# Nanobody variants against a DUF3168 domain-containing protein

The target was a DUF3168 domain-containing protein from Aurantimonadaceae.

Target sequence: MIVTEIEARLVERCHARFAIIGDAIGLAAVRDRPKASPAAYVVPIREVSGDNSRMTGVQQRTEIDVGVVIIVDNLSDALGAAAGQDLEVLKTAVRAALIGWQPASADDVITHVSGELTNAKGGTVWWEEQFAAAYYQEDS

Starting nanobody, numbered sequentially rather than by an antibody scheme: QLQLVESGGGLVQAGGSMRLSCAASGSFSDMVMGWHRQAPGKQRELVAAIYGDRTYYDDSVKGRFTISRDNTKNTVYLQMNSLKVEDTAVYYCARIVFPSGEDDYWGQGTQVTVSS

Structure prediction before any mutation:
């Protein structure tokens, strides 16, 4: 739900910056490297539900951390020109697309949680952005 | 802790069918679930994955295997048709966890043996 809306938002706002914008299934299928770079994959990280807010029935606010995994070619021996256009520009574009935006299924706007470099894989650099969102769950 | 228990494996003749089940101890409706397999002397490989209504299949099983889930029973299924001897492996159900790309939660595995 929210993860799919975030993916669509990135396609709308960032398609010119990424050769691939995919989802958790797309990332799970990556062996050594994506078929094209730079790539972004929107993935679920975790969900945590608060206490039931109702005396009868169930309503809980669920917080979700959503990952945006950015993958660029590892040009460690290059001049750094590709790296300069890669991570900084891509991180800024993703953050500009998501921070302060409220998905239709969300209870609140998206906020940024963290960014970190993960290990290189298949000659690539992997950078993970985490964003926070929330929605309500209810009994049917 | 999410616990995963695979069942449904066994011996089957080539060309036969088999359905694997993976019962989860809790809800996985918002999770990426997958089936991996490990043949003797080979590395474990992702066979199929499901997230929402989206699916992935390895080329070696595309058109023969179908992954599905029942969120009300917290169960993931792998329907395997037109089985080949090369499909002989231990099959593991997993929750695929990001960002590592390594699965954090594995079942015990179920043996599938395809005889010629």
């Amino acid at each position: 739900m929210i993860v799919t809306e975030i993916e669509a938002r990135l396609v709308e706002r960032c398609h010119a910056r990424f050769a691939i914008i995919g989802d958790a299934i797309g990332l799970a299928a990556v062996r050594d490297r994506p078929k094209a770079s730079p790539a972004a994959y929107v993935v679920p990280i975790r969900e945590v539900s608060g206490d039931n807010s109702r005396m009868t029935g169930v309503q809980q606010r669920t917080e979700i951390d959503v990952g945006v995994v950015i993958i660029v070619d590892n040009l460690s021996d290059a001049l750094g020109a590709a790296a300069g256009q890669d991570l900084e520009v891509l991180k800024t574009a993703v953050r500009a697309a998501l921070i302060g935006w409220q998905p239709a299924s969300a209870d609140d706007v998206i906020t940024h949680v963290s960014g970190e470099l993960t290990n290189a894989k298949g000659g690539t650099v992997w950078w993970e952005e985490q964003f926070a969102a929330a929605y309500y769950q209810e009994d049917s | 802790q999410l616990q995963l228990v695979e069942s449904g494996g066994g011996l089957v003749q080539a060309g036969g069918s088999m359905r694997l089940s993976c019962a989860a101890s809790g809800s996985f409706s918002d999770m990426v679930m997958g089936w991996h397999r490990q043949a003797p002397g080979k590395q474990r490989e992702l066979v199929a994955a499901i997230y929402g209504d989206r699916t992935y299949y390895d080329d070696s099983v595309k058109g023969r295997f179908t992954i599905s889930r029942d969120n009300t029973k917290n169960t993931v299924y792998l329907q395997m048709n037109s089985l080949k001897v090369e499909d002989t492996a231990v099959y593991y159900c997993a929750r695929i966890v990001f960002p590592s790309g390594e699965d954090d939660y594995w079942g015990q595995g179920t043996q599938v043996t395809v005889s010629s």

All structures and binding outcomes here were computed predictions, not experimental measurements.

## CDR2 and CDR1

The first variant made the change Y51→L in CDR2, where the tyrosine lay against target V3, A24, I25 and P44. By prediction, this probably left the binder holding the target far less tightly, and the starting design remained the parent. The variant could not be placed reliably on the target, so the leucine's contacts were unknown. It may have been too short to span that patch.

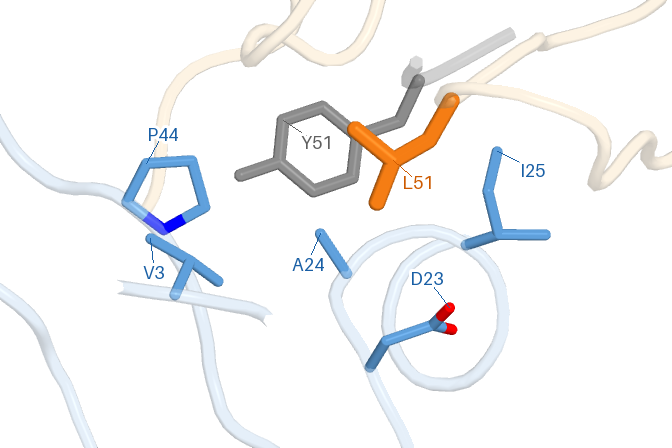
Y51→L beside target V3, A24, I25 and P44, with the old side chain gray, the new one orange and target residues blue. Here and below, any dashes link polar atoms that lie close in one sampled model; some don't hold up in repeat predictions, and the text doesn't count them.

In CDR1, D30→F replaced an aspartate that sat against another acid, target E47. Predicted binding moved upward, and F30 was carried forward. The ring also rested on E47, so the likely benefit was relief of charge repulsion without loss of the contact.

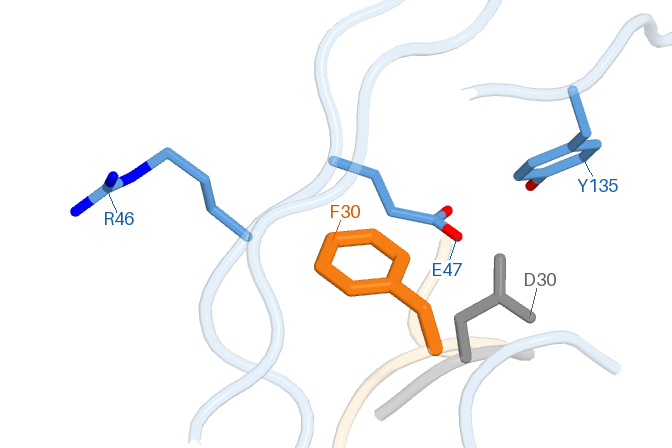
D30→F beside target R46, E47 and Y135.

Y51→S removed the CDR2 ring, which in this parent touched target M1, A24, I25 and P44. When it was introduced, modelled binding declined, so tyrosine stayed. Serine reached only I25, suggesting that a small polar group could not cover this largely nonpolar surface.

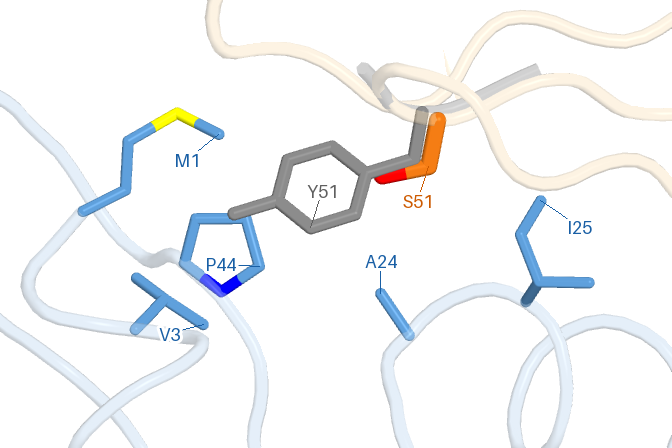
Y51→S with target M1, V3, A24, I25 and P44.

Further along CDR2, D58→T replaced an aspartate that formed a salt bridge with target R31. Applied to the parent, it was about neutral for predicted binding and was not kept. Threonine had no lasting contact with the target. The bridge may have been worth little, as often happens when water competes for both charges.

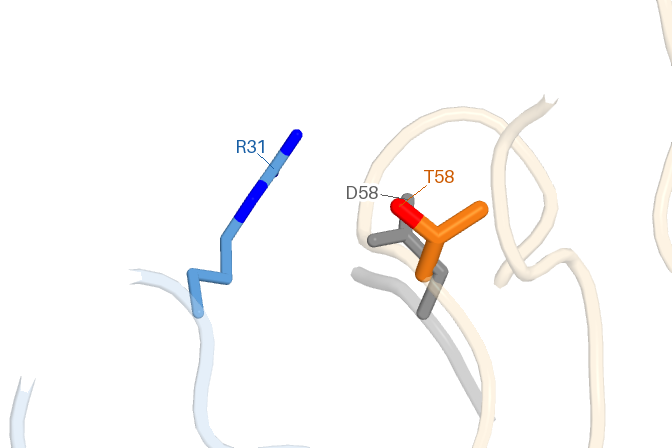
D58→T opposite target R31.

## CDR3 and the surface around target A24

R95→K exchanged one positive residue for another at the base of CDR3, where the arginine had no persistent target contact. The prediction was that the binder probably held about as tightly, and R95 stayed. Lysine found no partner on the target either, consistent with a conservative swap at a position doing little direct work.

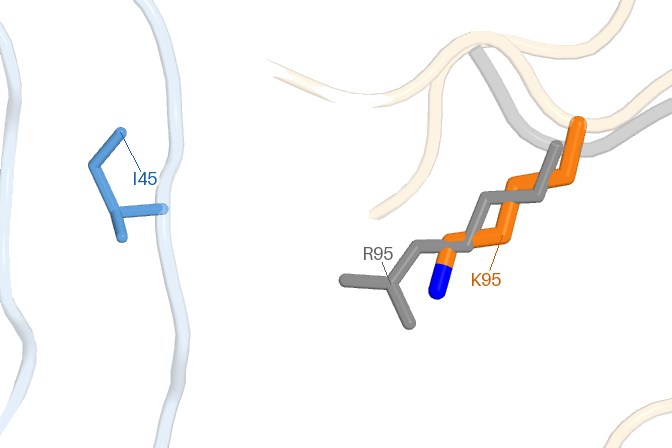
R95→K near target I45.

F98→I altered a CDR3 residue nestled against target A24, L27, A28 and V43. Computed binding moved in neither direction to speak of, and the parent was retained. Isoleucine touched the same residues, while binder F30 picked up target V3 and binder Y51 lost target A24. This hydrophobic patch apparently did not require an aromatic ring.

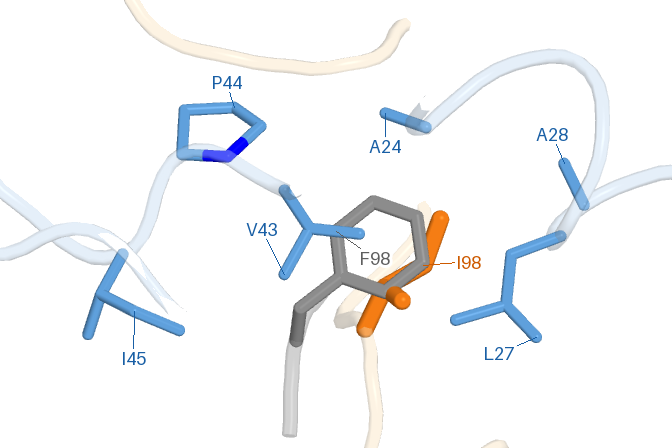
F98→I among target A24, L27, A28 and V43.

F98→W put a larger ring in place of the phenylalanine on that same patch. With it in the parent, predicted binding held roughly steady, and F98 again stayed. Tryptophan preserved those contacts. Elsewhere, binder F30 reached target V3, binder V32 met target P44, and binder R95 hydrogen-bonded to the backbone of target I45, while binder I96 left target A28. The site seemed tolerant of hydrophobic side chains of different sizes, and the added contacts brought no evident advantage.

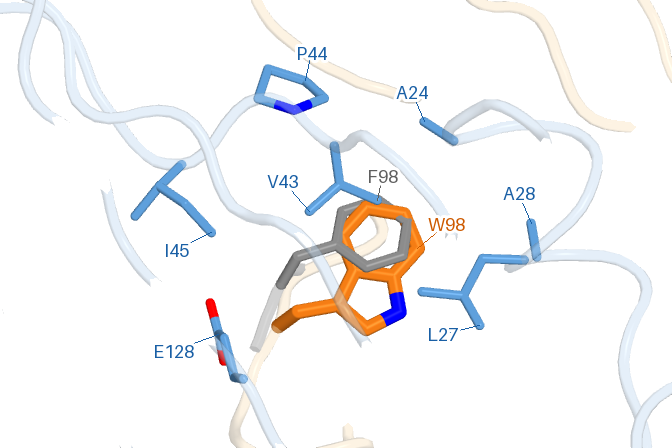
F98→W among target A24, L27, A28, V43 and I45.

Back in CDR2, Y51→G removed the whole side chain that lay on target M1, A24, I25 and P44. Applied to the parent, it strongly disfavored modelled binding and was dropped. Glycine only grazed I25. Lost packing was the likely cause, and extra backbone flexibility may explain why it cost more than serine.

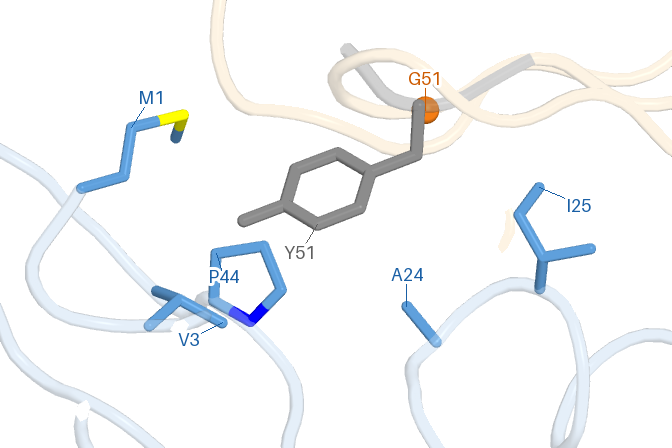
Y51→G with target M1, V3, A24, I25 and P44.

## CDR3 and CDR1 along the target's strands

P99→S replaced a CDR3 proline that rested on target E128. In the prediction, this probably left the binder bound more tightly, and S99 joined the parent. The serine itself only brushed target I45, R46, E128 and Q130. However, its neighbor S100 gained a hydrogen bond to target E116 and contact with target T118, and binder F30 reached target V3. Lifting proline's backbone constraint may have let the loop settle more closely.

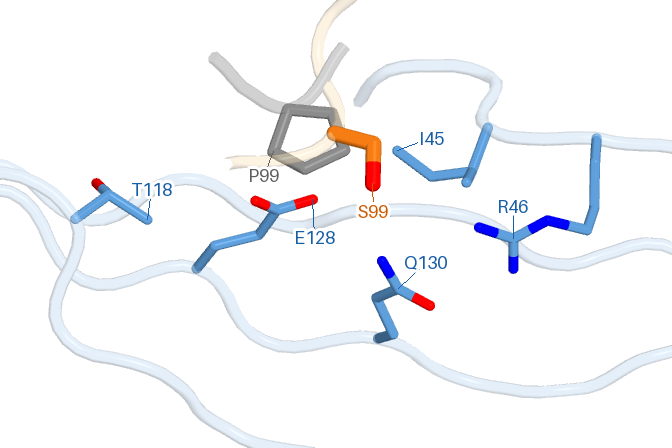
P99→S near target I45, R46, T118, E128 and Q130.

F30→R placed a positive charge in CDR1, where the ring by now touched target V3, P44, R46, E47 and I64. The direction of predicted binding was downward, and F30 stayed. Arginine lay against target E47 and Y135 and hydrogen-bonded to the latter, but lost the other contacts and formed no salt bridge. Broad nonpolar packing seemed to suit this site better than an opposite charge beside E47.

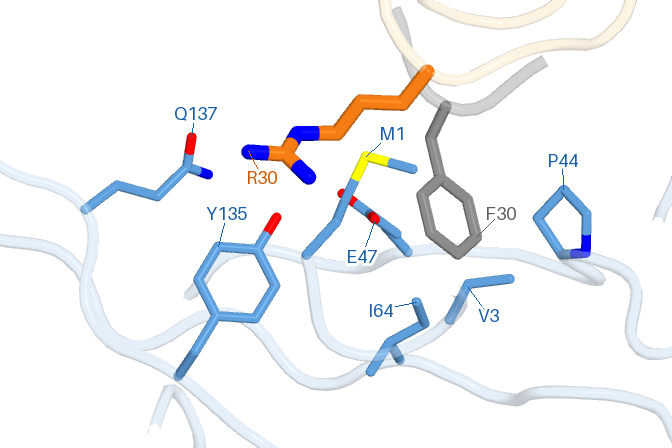
F30→R with target V3, P44, E47, I64 and Y135.

Next door, M31→Y replaced a methionine that had no consistent contact with the target. When it entered the parent, computed binding improved, and Y31 was kept. The tyrosine lay along target R46 and hydrogen-bonded to the backbone of target E47. Binder V32, A49 and S99 also gained packing against target A24, I25 and I45, respectively. Aromatic rings sit well against arginine, and this added anchor plausibly helped seat the surrounding loops.

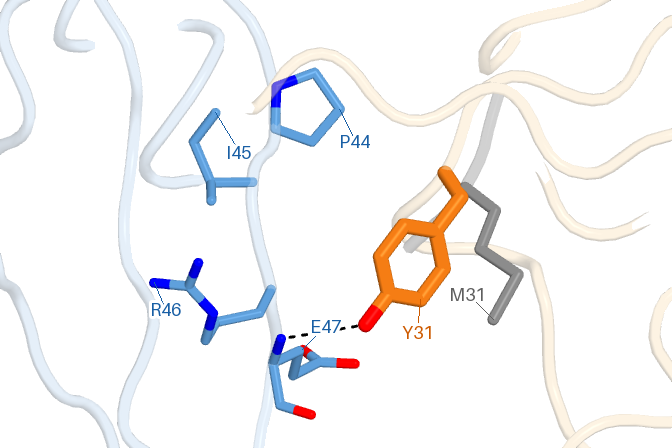
M31→Y alongside target P44, I45, R46 and E47.

In CDR3, S100→F replaced the serine that hydrogen-bonded to target E116, touched T118 and made a backbone hydrogen bond to E128. Applied to the parent, it favored predicted binding and was carried forward. Phenylalanine gave up the hydrogen bond to E116 but covered both E116 and T118, and the backbone bond survived. The surface buried by the ring probably outweighed the lost polar bond.

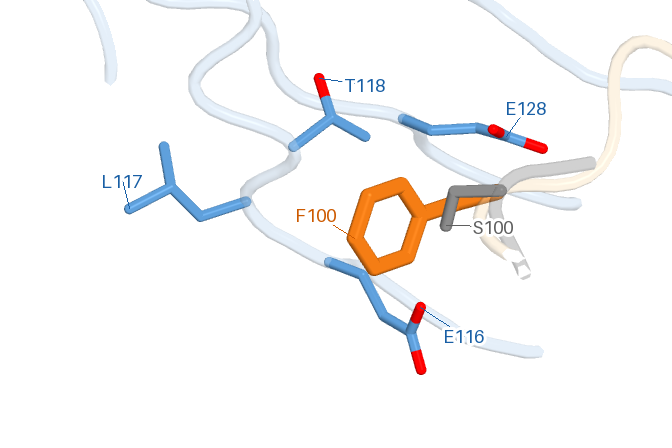
S100→F over target E116, L117, T118 and E128.

## The patch around target V3 and P44

Y51→R put a long, charged side chain where the CDR2 tyrosine touched target A24, I25 and P44. As modelled, it probably left binding about as tight, and it was not adopted. Arginine lay across target V3, I25 and P44. Binder S99 gained a hydrogen bond to target Q130, while binder V32 and A49 lost their packing and binder R54 lost its salt bridge to target E7. Arginine's length and flat end may have supplied the reach that leucine, serine and glycine lacked, although those were tested in earlier parents.

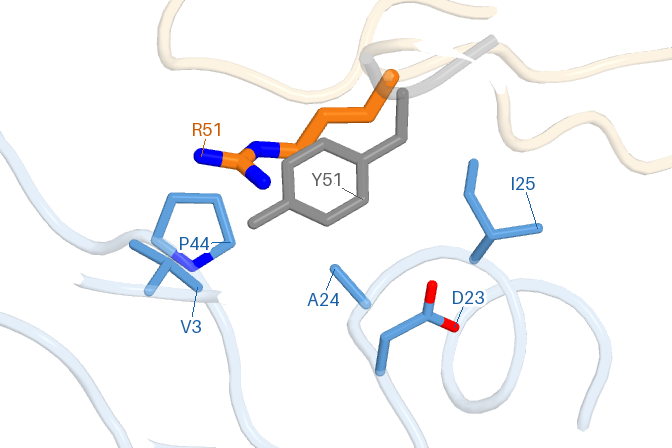
Y51→R beside target V3, D23, A24, I25 and P44.

F30→N put a small, neutral amide in place of the CDR1 ring spanning target V3, P44, R46, E47 and I64. Predicted binding went sharply downward, and the change was discarded. Asparagine touched only E47, to which it hydrogen-bonded. Together with aspartate and arginine, this suggested that phenylalanine contributed hydrophobic bulk as well as avoiding repulsion.

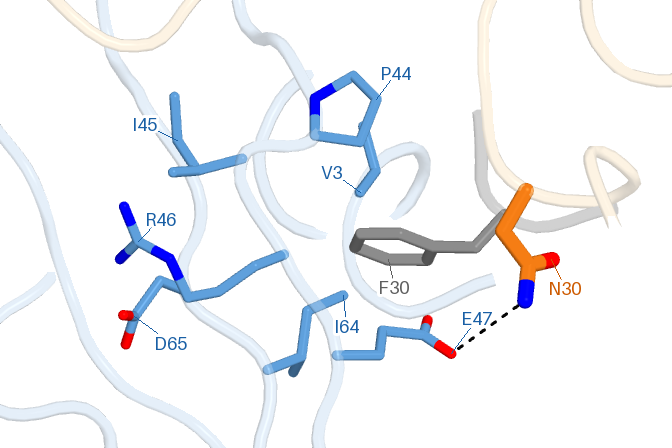
F30→N with target V3, P44, R46, E47 and I64.

Y51→F removed just the hydroxyl from the CDR2 ring on target A24, I25 and P44. When it was introduced, modelled binding held about steady, and Y51 remained. Phenylalanine kept those contacts and added target M1 and V3, while binder A49 lost target I25. The hydroxyl therefore looked dispensable, in keeping with a position that depended on size and reach.

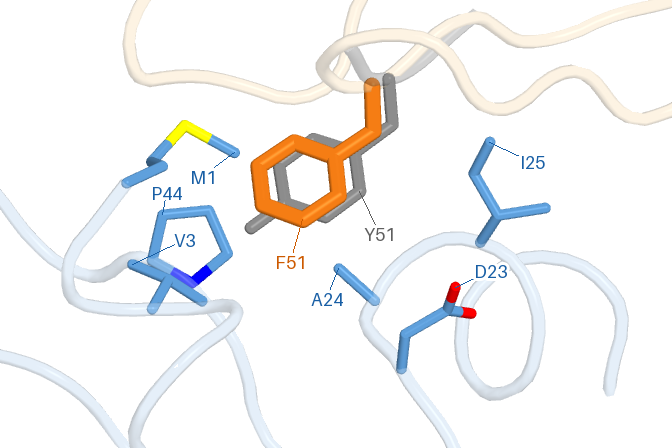
Y51→F beside target M1, V3, A24, I25 and P44.

## The target helix at I25 and A28

I96→L moved the branch point of a CDR3 side chain that only skimmed target A28. Applied to the parent, it was essentially neutral for predicted binding and was not kept. Leucine met A28 just as lightly, which probably explained the indifference. Binder S99 gained a hydrogen bond to target Q130 without apparent benefit.

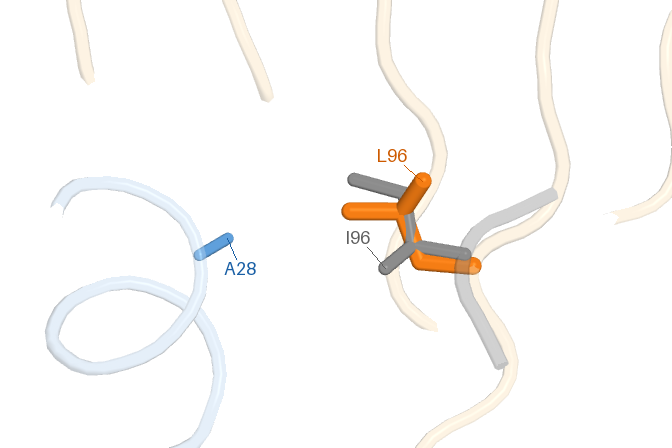
I96→L next to target A28.

T55→W enlarged a CDR2 residue in glancing contact with target I25. By prediction, the binder probably held about as tightly as before, so T55 stayed. Tryptophan also did no more than graze I25, suggesting that its extra bulk lay away from the target.

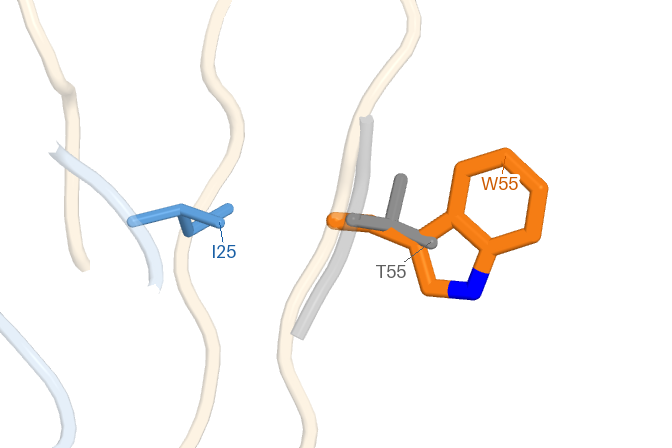
T55→W next to target I25.

## The interface as a whole

The best design carried D30→F/M31→Y/P99→S/S100→F. Its predicted binding was far better than that of the start, and its interface was modelled with confidence.

Final sequence: QLQLVESGGGLVQAGGSMRLSCAASGSFSFYVMGWHRQAPGKQRELVAAIYGDRTYYDDSVKGRFTISRDNTKNTVYLQMNSLKVEDTAVYYCARIVFSFGEDDYWGQGTQVTVSS

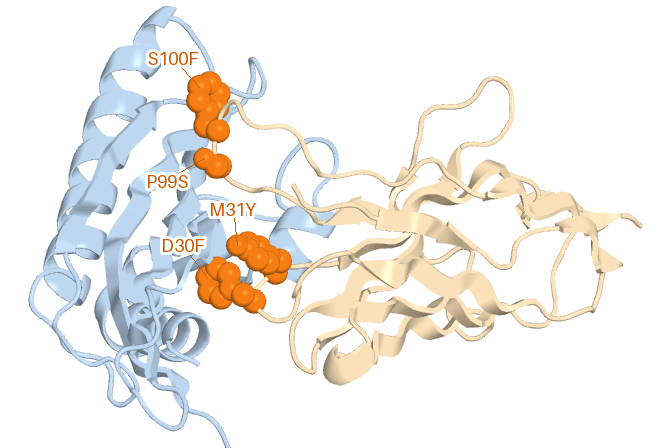
The whole final complex, with the target pale blue, the binder pale orange and side chains that differ from the start shown as orange spheres.

The predictions favored broad side-chain packing across the target's helix around A24 and the neighboring strands. In CDR1, that meant phenylalanine at 30, spanning target V3, P44, R46, E47 and I64, and tyrosine at 31 against target R46. In CDR2, position 51 needed a large side chain reaching both target I25 and P44, with tyrosine, phenylalanine and arginine serving similarly. In CDR3, they favored a hydrophobic residue at 98, where only that class was tried, serine over proline at 99, and phenylalanine over serine at 100, against target E116 and T118.

Binder L46 and Y56 also lay against the helix, and binder R54 and E102 formed salt bridges, the former with target E7 and D23 and the latter with target R46. None of these was varied, so their importance remained untested. The changes tried at binder 55, 58, 95 and 96 made little difference. What the predictions disfavored was a polar or charged residue at binder 30, even one that gained a hydrogen bond, and a shorter side chain at binder 51.